# Editing a minibinder against a helix-turn-helix protein

Target sequence: MGKLYLGDSMLSERLLDIRDEAELNQEDMAEILKVSQSNYSRWENGKELIPLSKLNILCNHFKVSMDYVIGITRTSKSTKKYKFSNEIIGQRLKEFRKSNEITQTELANILNTTQSTISAYESGKTTLLTAFALEIVNKYNISLDWLCGRK

Starting binder sequence: MTEEEDEEAARTYFILSLKFIDEVAEEHGLDPSEAKEKMAKAYEEVGGELKLRRALRKILRGFFKKNGLSSELIKKFQEKLREDEDEAAQ

Modelled complex:
Amino acid sequence: MGKLYLGDSMLSERLLDIRDEAELNQEDMAEILKVSQSNYSRWENGKELIPLSKLNILCNHFKVSMDYVIGITRTSKSTKKYKFSNEIIGQRLKEFRKSNEITQTELANILNTTQSTISAYESGKTTLLTAFALEIVNKYNISLDWLCGRK
Amino acid sequence: MTEEEDEEAARTYFILSLKFIDEVAEEHGLDPSEAKEKMAKAYEEVGGELKLRRALRKILRGFFKKNGLSSELIKKFQEKLREDEDEAAQ
């Protein structure tokens, strides 16, 4: 067991599909997301996970939900544009954790990371890693859009 | 998502794609037969809705380019399809 759940393979497929449907090349996508073409290529090929801040830009631009991009829903339409905020994500992460009655240490153990890392996420000091976000939304069946303040 | 949901979505997309190419072909006096054979083969051989959508888009784009038609036709199809899918999901 060392693989993340299937969400990361759907993410790569959805990135490719969004790009192909829009008739864009990878350089166009990189320009939209303000990254190098090499960085974008790695995300689309599944070699790295797109950061949540860049996923937010992608969803705003293409008017799709994060839940659609990661493959947990077929409902794609999202017409509002949202600012990306580590503070909001941190507040939602804390709310999620408390509603499931788990401590920061317990969540850290679940994600195979440290309590100080969870604390940094909840305070908004650092950006929640996409890998951890995917583990949480898949394990607990919650919306990535909700977690990221997009609803 | 379930395998049944994926198969149903793929079938729907396939049917709508065939309808679209027939409408365009009729409007422009073209023969879509060869393109439709490729589309049917893709439907039989390509696993997964997303991969099928890409395969069918490629065939449609090829048909339009071969016949001097605008790539804007693909955008019209995709906009109509996306609109229908979003409404069905509500």

The target was a DNA-binding helix-turn-helix protein from the Terrabacteria group, possibly just one domain of it. The site ran along a helix carrying Met10, Glu13, Arg14, Leu16, Asp17, Asp20 and Glu21, continued to Glu23 just beyond it, and took in Tyr68 and the loop from Arg74 to Lys77.

The 90-residue binder faced this largely acidic surface with its third and fourth helices, while its N-terminal end lay near the target's Arg74. All structures and binding changes here were computed, and none was measured. Each design was compared with the reference, meaning the best design up to that point.

## Q78N

Gln78, in the binder's fourth helix, rested against the target's Glu21. What Q78N did to predicted binding was strengthen it.

Asn78 kept that contact and added a hydrogen bond to the backbone of Glu21, while binder Lys75 came up against target Glu23. Asparagine carries the same amide as glutamine on a shorter arm, which probably placed it better for reaching the backbone. This design became the reference.

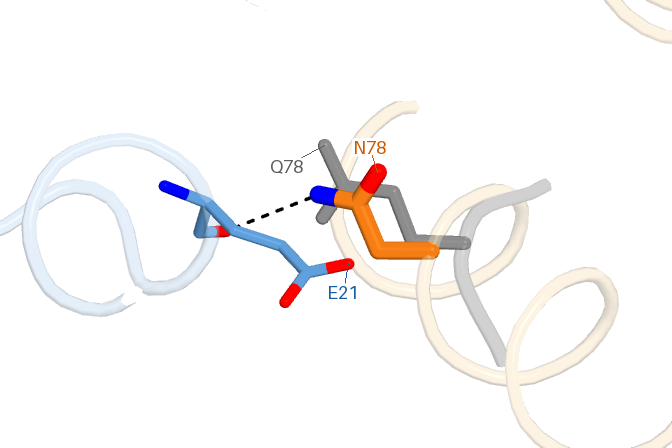
Q78N beside target Glu21, with the old side chain in gray, the new one in orange and the target in blue. Throughout, dashed lines are the polar contacts of just the one model drawn; only those that persist from model to model count as bonds in the text.

## A10R

Ala10, in the binder's first helix, made no lasting contact with the target. Checked in silico, A10R looked like a wash.

Arg10 found no partner either. A positive charge might seem useful against an acidic site, but this one apparently sat too far away to form a salt bridge. The edit was not kept.

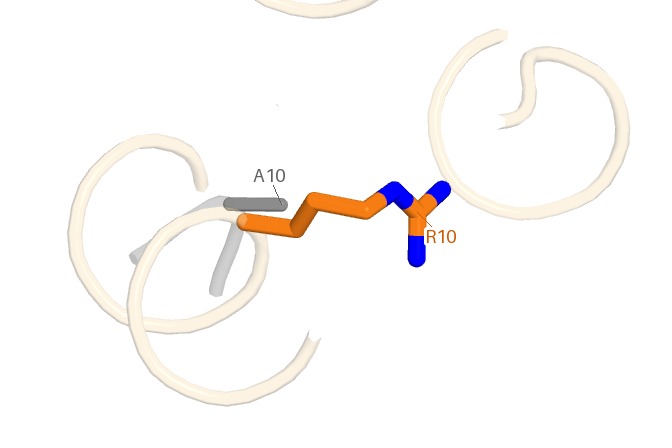
A10R, with no target residue near enough to be drawn.

## E7R+T12V

Binder Glu7 and Thr12 were also in the first helix, and neither engaged the target consistently. The E7R+T12V pair was neutral with respect to predicted affinity.

Both new side chains stayed out of the interface, which likely explains why even a charge reversal went unnoticed. Binder Asp86 picked up a hydrogen bond to the backbone of target Ser76, with no evident benefit. The reference stayed as it was.

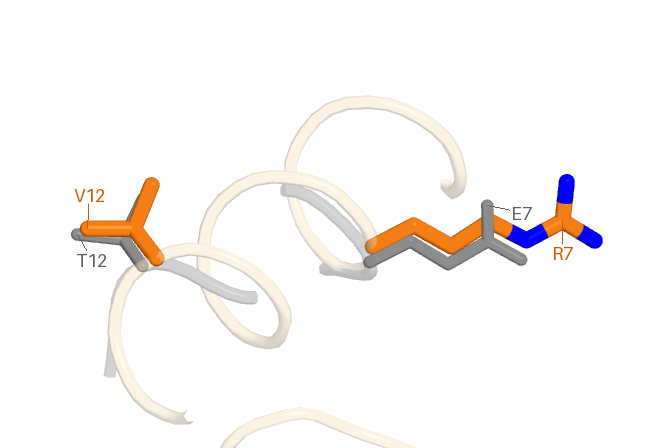
E7R+T12V, with no target residue within drawing range.

## T12V

Here binder Thr12, which had no regular partner on the target, was changed alone, trading its hydroxyl for a methyl. What T12V did to modelled binding was leave it about as it was.

Val12 remained clear of the target. Elsewhere, binder Arg82 gained a salt bridge to target Asp17 and a hydrogen bond to Tyr68, and binder Asp86 again reached the target's Ser76 backbone. Extra contacts in a model evidently need not add up to a better design, and the edit was dropped.

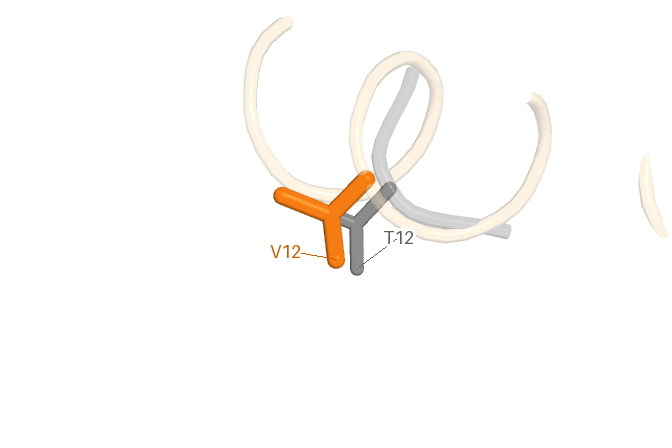
T12V, with no target residue close enough to show.

## M1E

Met1, at the binder's N-terminus, lay against target Thr73 and Arg74. In silico, M1E came out roughly even with the reference.

Glu1 held no stable contact, even with the oppositely charged Arg74. Binder Arg82 and Asp86 gained hydrogen bonds to target Ser76, while binder Lys75 and Ala89 lost touch with target Glu23 and Thr75, respectively. Chain ends are often mobile, so Met1 may have contributed little to begin with. The reference was unchanged.

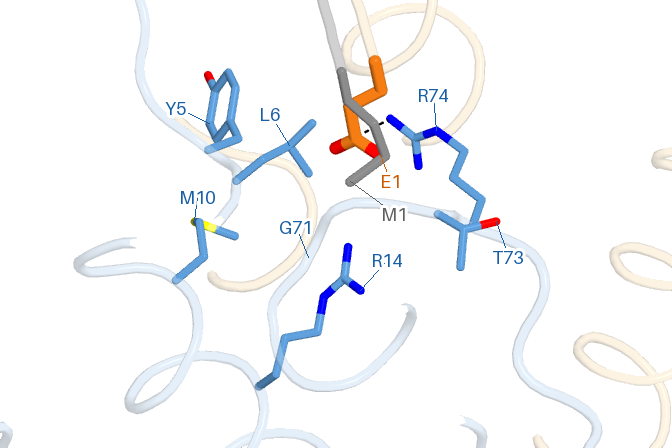
M1E near target Met10, Arg14, Thr73 and Arg74, among other residues.

## L50A+D86E

Leu50, in the binder's third helix, nestled against target Glu13, Arg14 and Asp17. Binder Asp86, in the fourth helix, touched target Lys77 and hydrogen bonded to its backbone. The L50A+D86E pair reduced predicted affinity for the target.

The complex could not be placed with confidence, so there were no trustworthy new contacts to read. Alanine may have left a gap where leucine had been, or the longer glutamate may have fitted the loop poorly. This design could not separate the two effects, and neither edit was kept.

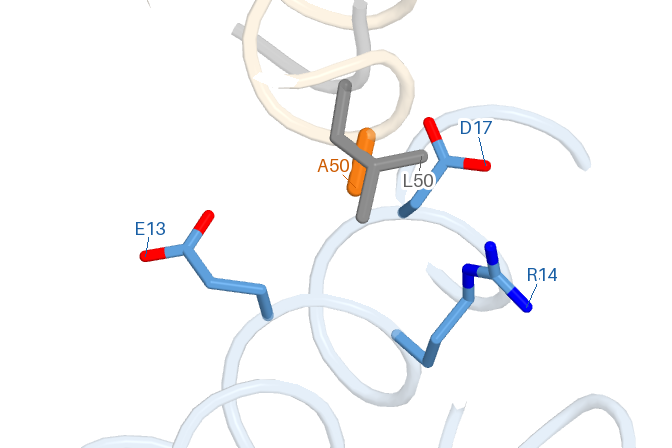
L50A with target Glu13, Arg14 and Asp17.

## R82N on the Q78N background

Arg82, in the binder's fourth helix, formed a salt bridge with target Glu21 and a hydrogen bond to the backbone of target Phe62. What R82N did to computed binding was weaken it.

Asn82 had no persistent contact, and binder Lys75 slipped away from target Glu23. A short, neutral amide presumably could replace neither the reach nor the charge of arginine. Arg82 stayed.

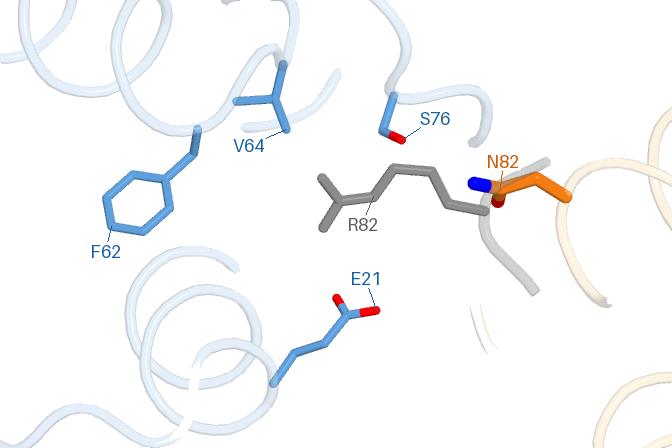
R82N with target Glu21, Phe62, Val64 and Ser76.

## L50H

This edit changed only binder Leu50, the residue lying across target Glu13, Arg14 and Asp17. Checked in silico, L50H looked like a binder downgrade.

His50 touched and hydrogen bonded to Asp17 but no longer met Glu13 or Arg14. Among other shifts, binder Arg57 gained a salt bridge to target Glu21, which did not make up the difference. Charged side chains have nonpolar stems, and leucine probably covered these better than a flat, polar ring could. Leu50 was retained.

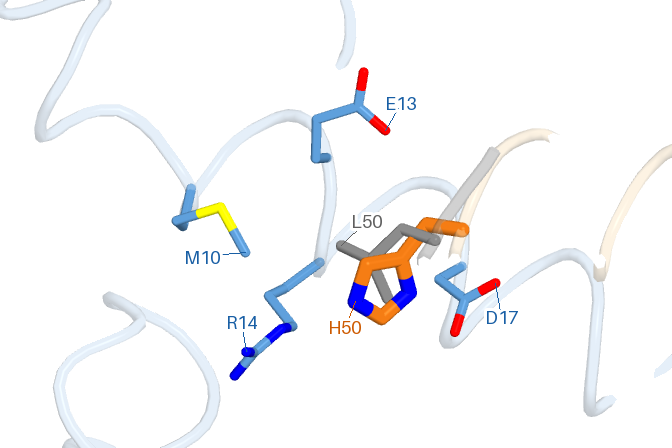
L50H with target Met10, Glu13, Arg14 and Asp17.

## L50V+R57E

Along with Leu50 and its contacts to target Glu13, Arg14 and Asp17, this design changed binder Arg57. That residue, two turns further along the third helix, formed salt bridges with target Asp17 and Asp20 and leaned on Glu21. The L50V+R57E pair sharply reduced predicted affinity.

No reliable binding arrangement emerged. Glu57 would bring a negative charge into a cluster of carboxylates, and valine is both shorter than leucine and less suited to a helix. Either or both could have been responsible, and the pair was discarded.

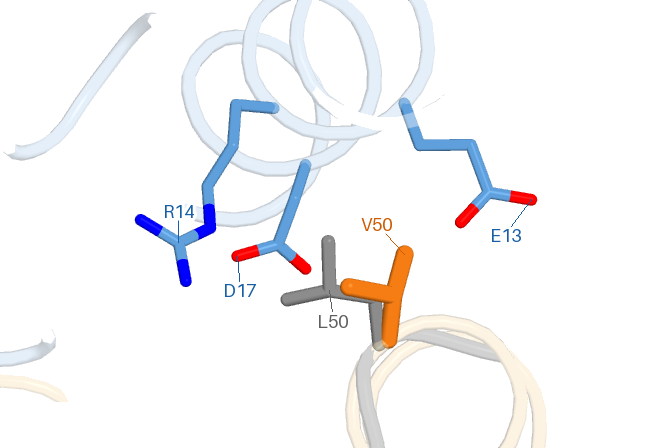
L50V with target Glu13, Arg14 and Asp17, the variant overlaid on the reference pose.

## V46I+I74F

Val46, in a binder loop, had no consistent contact with the target, and binder Ile74, in the fourth helix, only grazed target Glu23. What V46I+I74F did to predicted binding was strengthen it.

Ile46 stayed off the target, whereas Phe74 settled against Glu23. Binder Arg57 drew closer to target Asp20, and binder Arg82 hydrogen bonded to target Tyr68. At target Arg74, binder Glu8 took over the salt bridging from Asp6 and Glu49.

The larger ring of Phe74 plausibly filled space at the edge of the site, but neither edit was tried alone, so the gain belonged to the pair. Both joined Q78N in the new reference.

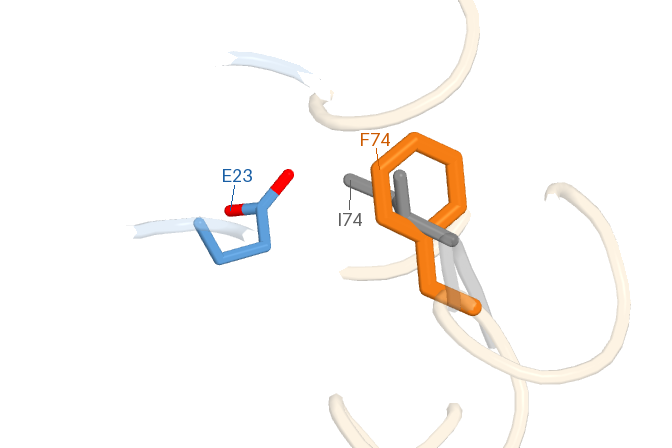
I74F beside target Glu23.

## R82N on the Q78N+V46I+I74F background

In this reference, binder Arg82 paired with target Glu21 and also touched and hydrogen bonded to Tyr68 and Ser76. In silico, R82N looked like a major downgrade.

Asn82 managed a hydrogen bond to Glu21 but reached neither Tyr68 nor Ser76, and binder Phe74 came away from target Glu23. The predicted loss was larger than on the earlier background, perhaps because arginine now tied more of the site together. The edit was again left out.

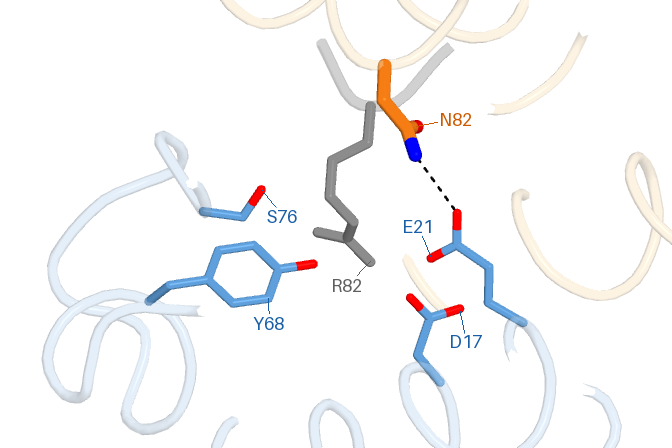
R82N with target Asp17, Glu21, Tyr68 and Ser76.

## R57H

Binder Arg57 bridged target Asp17 and Asp20 while lying against Asp20 and Glu21. The R57H substitution greatly reduced modelled affinity for the target.

The prediction did not settle on a dependable complex. Histidine is shorter than arginine and mostly uncharged at neutral pH, so it probably could not span or balance the neighbouring acids. The reference stood.

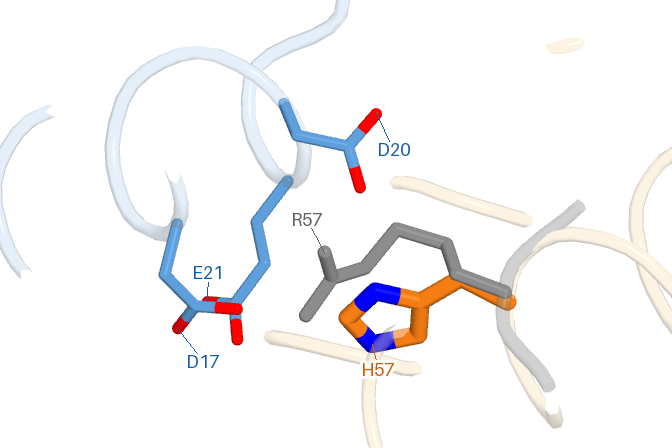
R57H with target Asp17, Asp20 and Glu21.

## R53N+R57E

Binder Arg53 formed a salt bridge with target Asp17, one helical turn from Arg57 and its bridges to Asp17 and Asp20. What R53N+R57E did to predicted binding was weaken it severely.

The binder's position was too uncertain to assign contacts. Together, the edits removed two positive charges and added a negative one opposite the acidic helix, making repulsion a likely cause. The share due to R53N was unknown, and neither edit was carried forward.

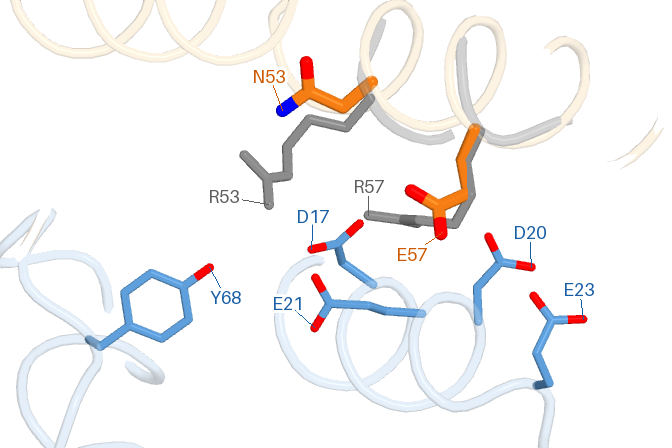
R53N+R57E overlaid on the reference pose, with target Asp17, Asp20, Glu21, Glu23 and Tyr68.

## E49Q+R82L

Glu49, in the binder's third helix, just brushed target Arg14, while binder Arg82 linked target Glu21, Tyr68 and Ser76. Checked in silico, E49Q+R82L looked like a steep downgrade.

Gln49 was still only in marginal contact with Arg14. Leu82 touched Glu21 without any salt bridge or hydrogen bond, and binder Phe74 again parted from target Glu23. The result fitted the need for arginine suggested by R82N, although a contribution from E49Q could not be excluded. The reference was kept.

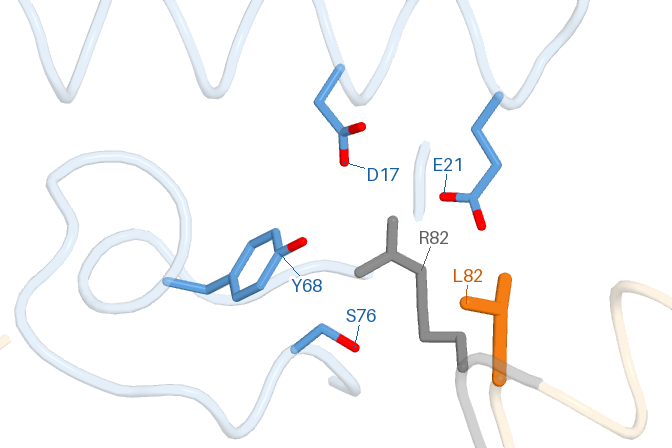
R82L with target Asp17, Glu21, Tyr68 and Ser76.

## R57I

This design put a branched hydrocarbon in place of binder Arg57, the residue set among target Asp17, Asp20 and Glu21. The R57I substitution strongly reduced predicted affinity.

The model offered no convincing placement for the binder. Like histidine, isoleucine lacks the long, charged arm of arginine, and it would likely cover the carboxylates without compensating them. Arg57 remained.

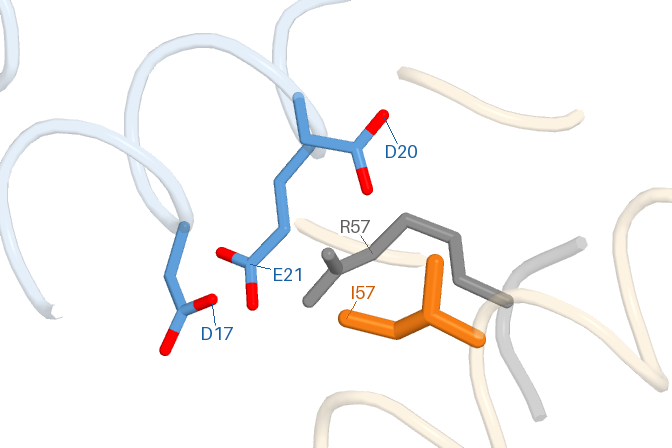
R57I with target Asp17, Asp20 and Glu21.

## D86L

Binder Asp86 now lay along target Thr75 and Ser76, hydrogen bonding to Ser76 and to the backbones of Ser76 and Lys77. What D86L did to computed binding was leave it essentially as it was.

Leu86 gave up those hydrogen bonds and rested against Lys77, while binder Glu49 replaced Glu8 as the partner of target Arg74. The polar contacts may have been worth little at this edge of the site, or nonpolar contact may have offset their loss. The edit was not adopted.

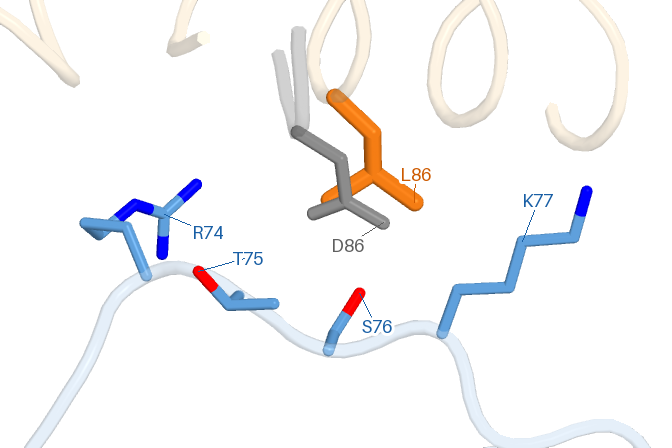
D86L with target Arg74, Thr75, Ser76 and Lys77.

## E23K

The binder's own Glu23, in its first helix and distinct from the target's Glu23, had no sustained contact with the target. Checked in silico, E23K looked like a large binder upgrade.

Lys23 made no direct contact either. Binder Arg53 fitted more closely against target Asp17, but binder Arg82 lost target Ser76, and binder Glu85 ended up near the like-charged target Glu21. These contacts did not explain the gain.

A more positive binder might suit an acidic site, but A10R and E7R+T12V also added positive charge without a predicted benefit. An effect specific to this position, perhaps on how the binder's helices sat together, was another possibility. The edit was kept.

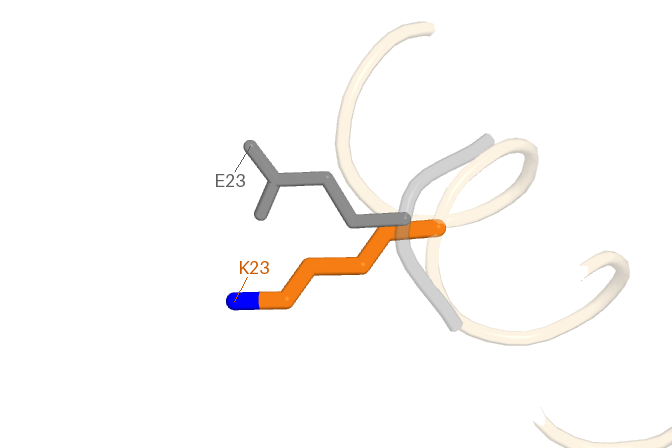
E23K, with no target residue near enough to appear.

## The best design and what this target wants

Best design, carrying E23K+V46I+I74F+Q78N: MTEEEDEEAARTYFILSLKFIDKVAEEHGLDPSEAKEKMAKAYEEIGGELKLRRALRKILRGFFKKNGLSSELFKKFNEKLREDEDEAAQ

Its modelled interface was confident, and it was predicted to bind far better than the starting design.

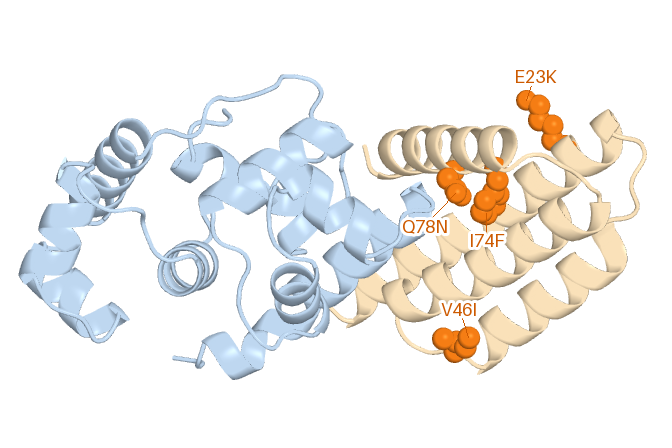
The whole final complex, with the target in pale blue, the binder in pale orange and the side chains that differ from the start as orange spheres.

Above all, the predictions favored long, positive side chains facing the target's acidic helix. Binder Arg57 engaged target Asp17, Asp20 and Glu21, and binder Arg82 linked target Glu21 to Tyr68. Every design that replaced either one fared worse. Binder Arg53 and Arg61 added salt bridges along the same stretch, though Arg53 was never changed alone and Arg61 was never changed at all.

Around these charges, the predictions favored leucine at binder position 50, against target Met10, Glu13, Arg14 and Asp17, and the short amide of Asn78 at the target's Glu21 backbone. They also favored Phe74 beside target Glu23, supported only in combination with Ile46, and Lys23 for reasons that remained unclear. Binder positions 1, 7, 10 and 12 tolerated the changes tried, as did position 86 with leucine.

The changes to avoid, going by these predictions, were shorter, neutral or acidic residues at binder positions 57 and 82, and a polar ring at position 50. Smaller residues at 50 were also suspect, although they were only tried alongside other edits.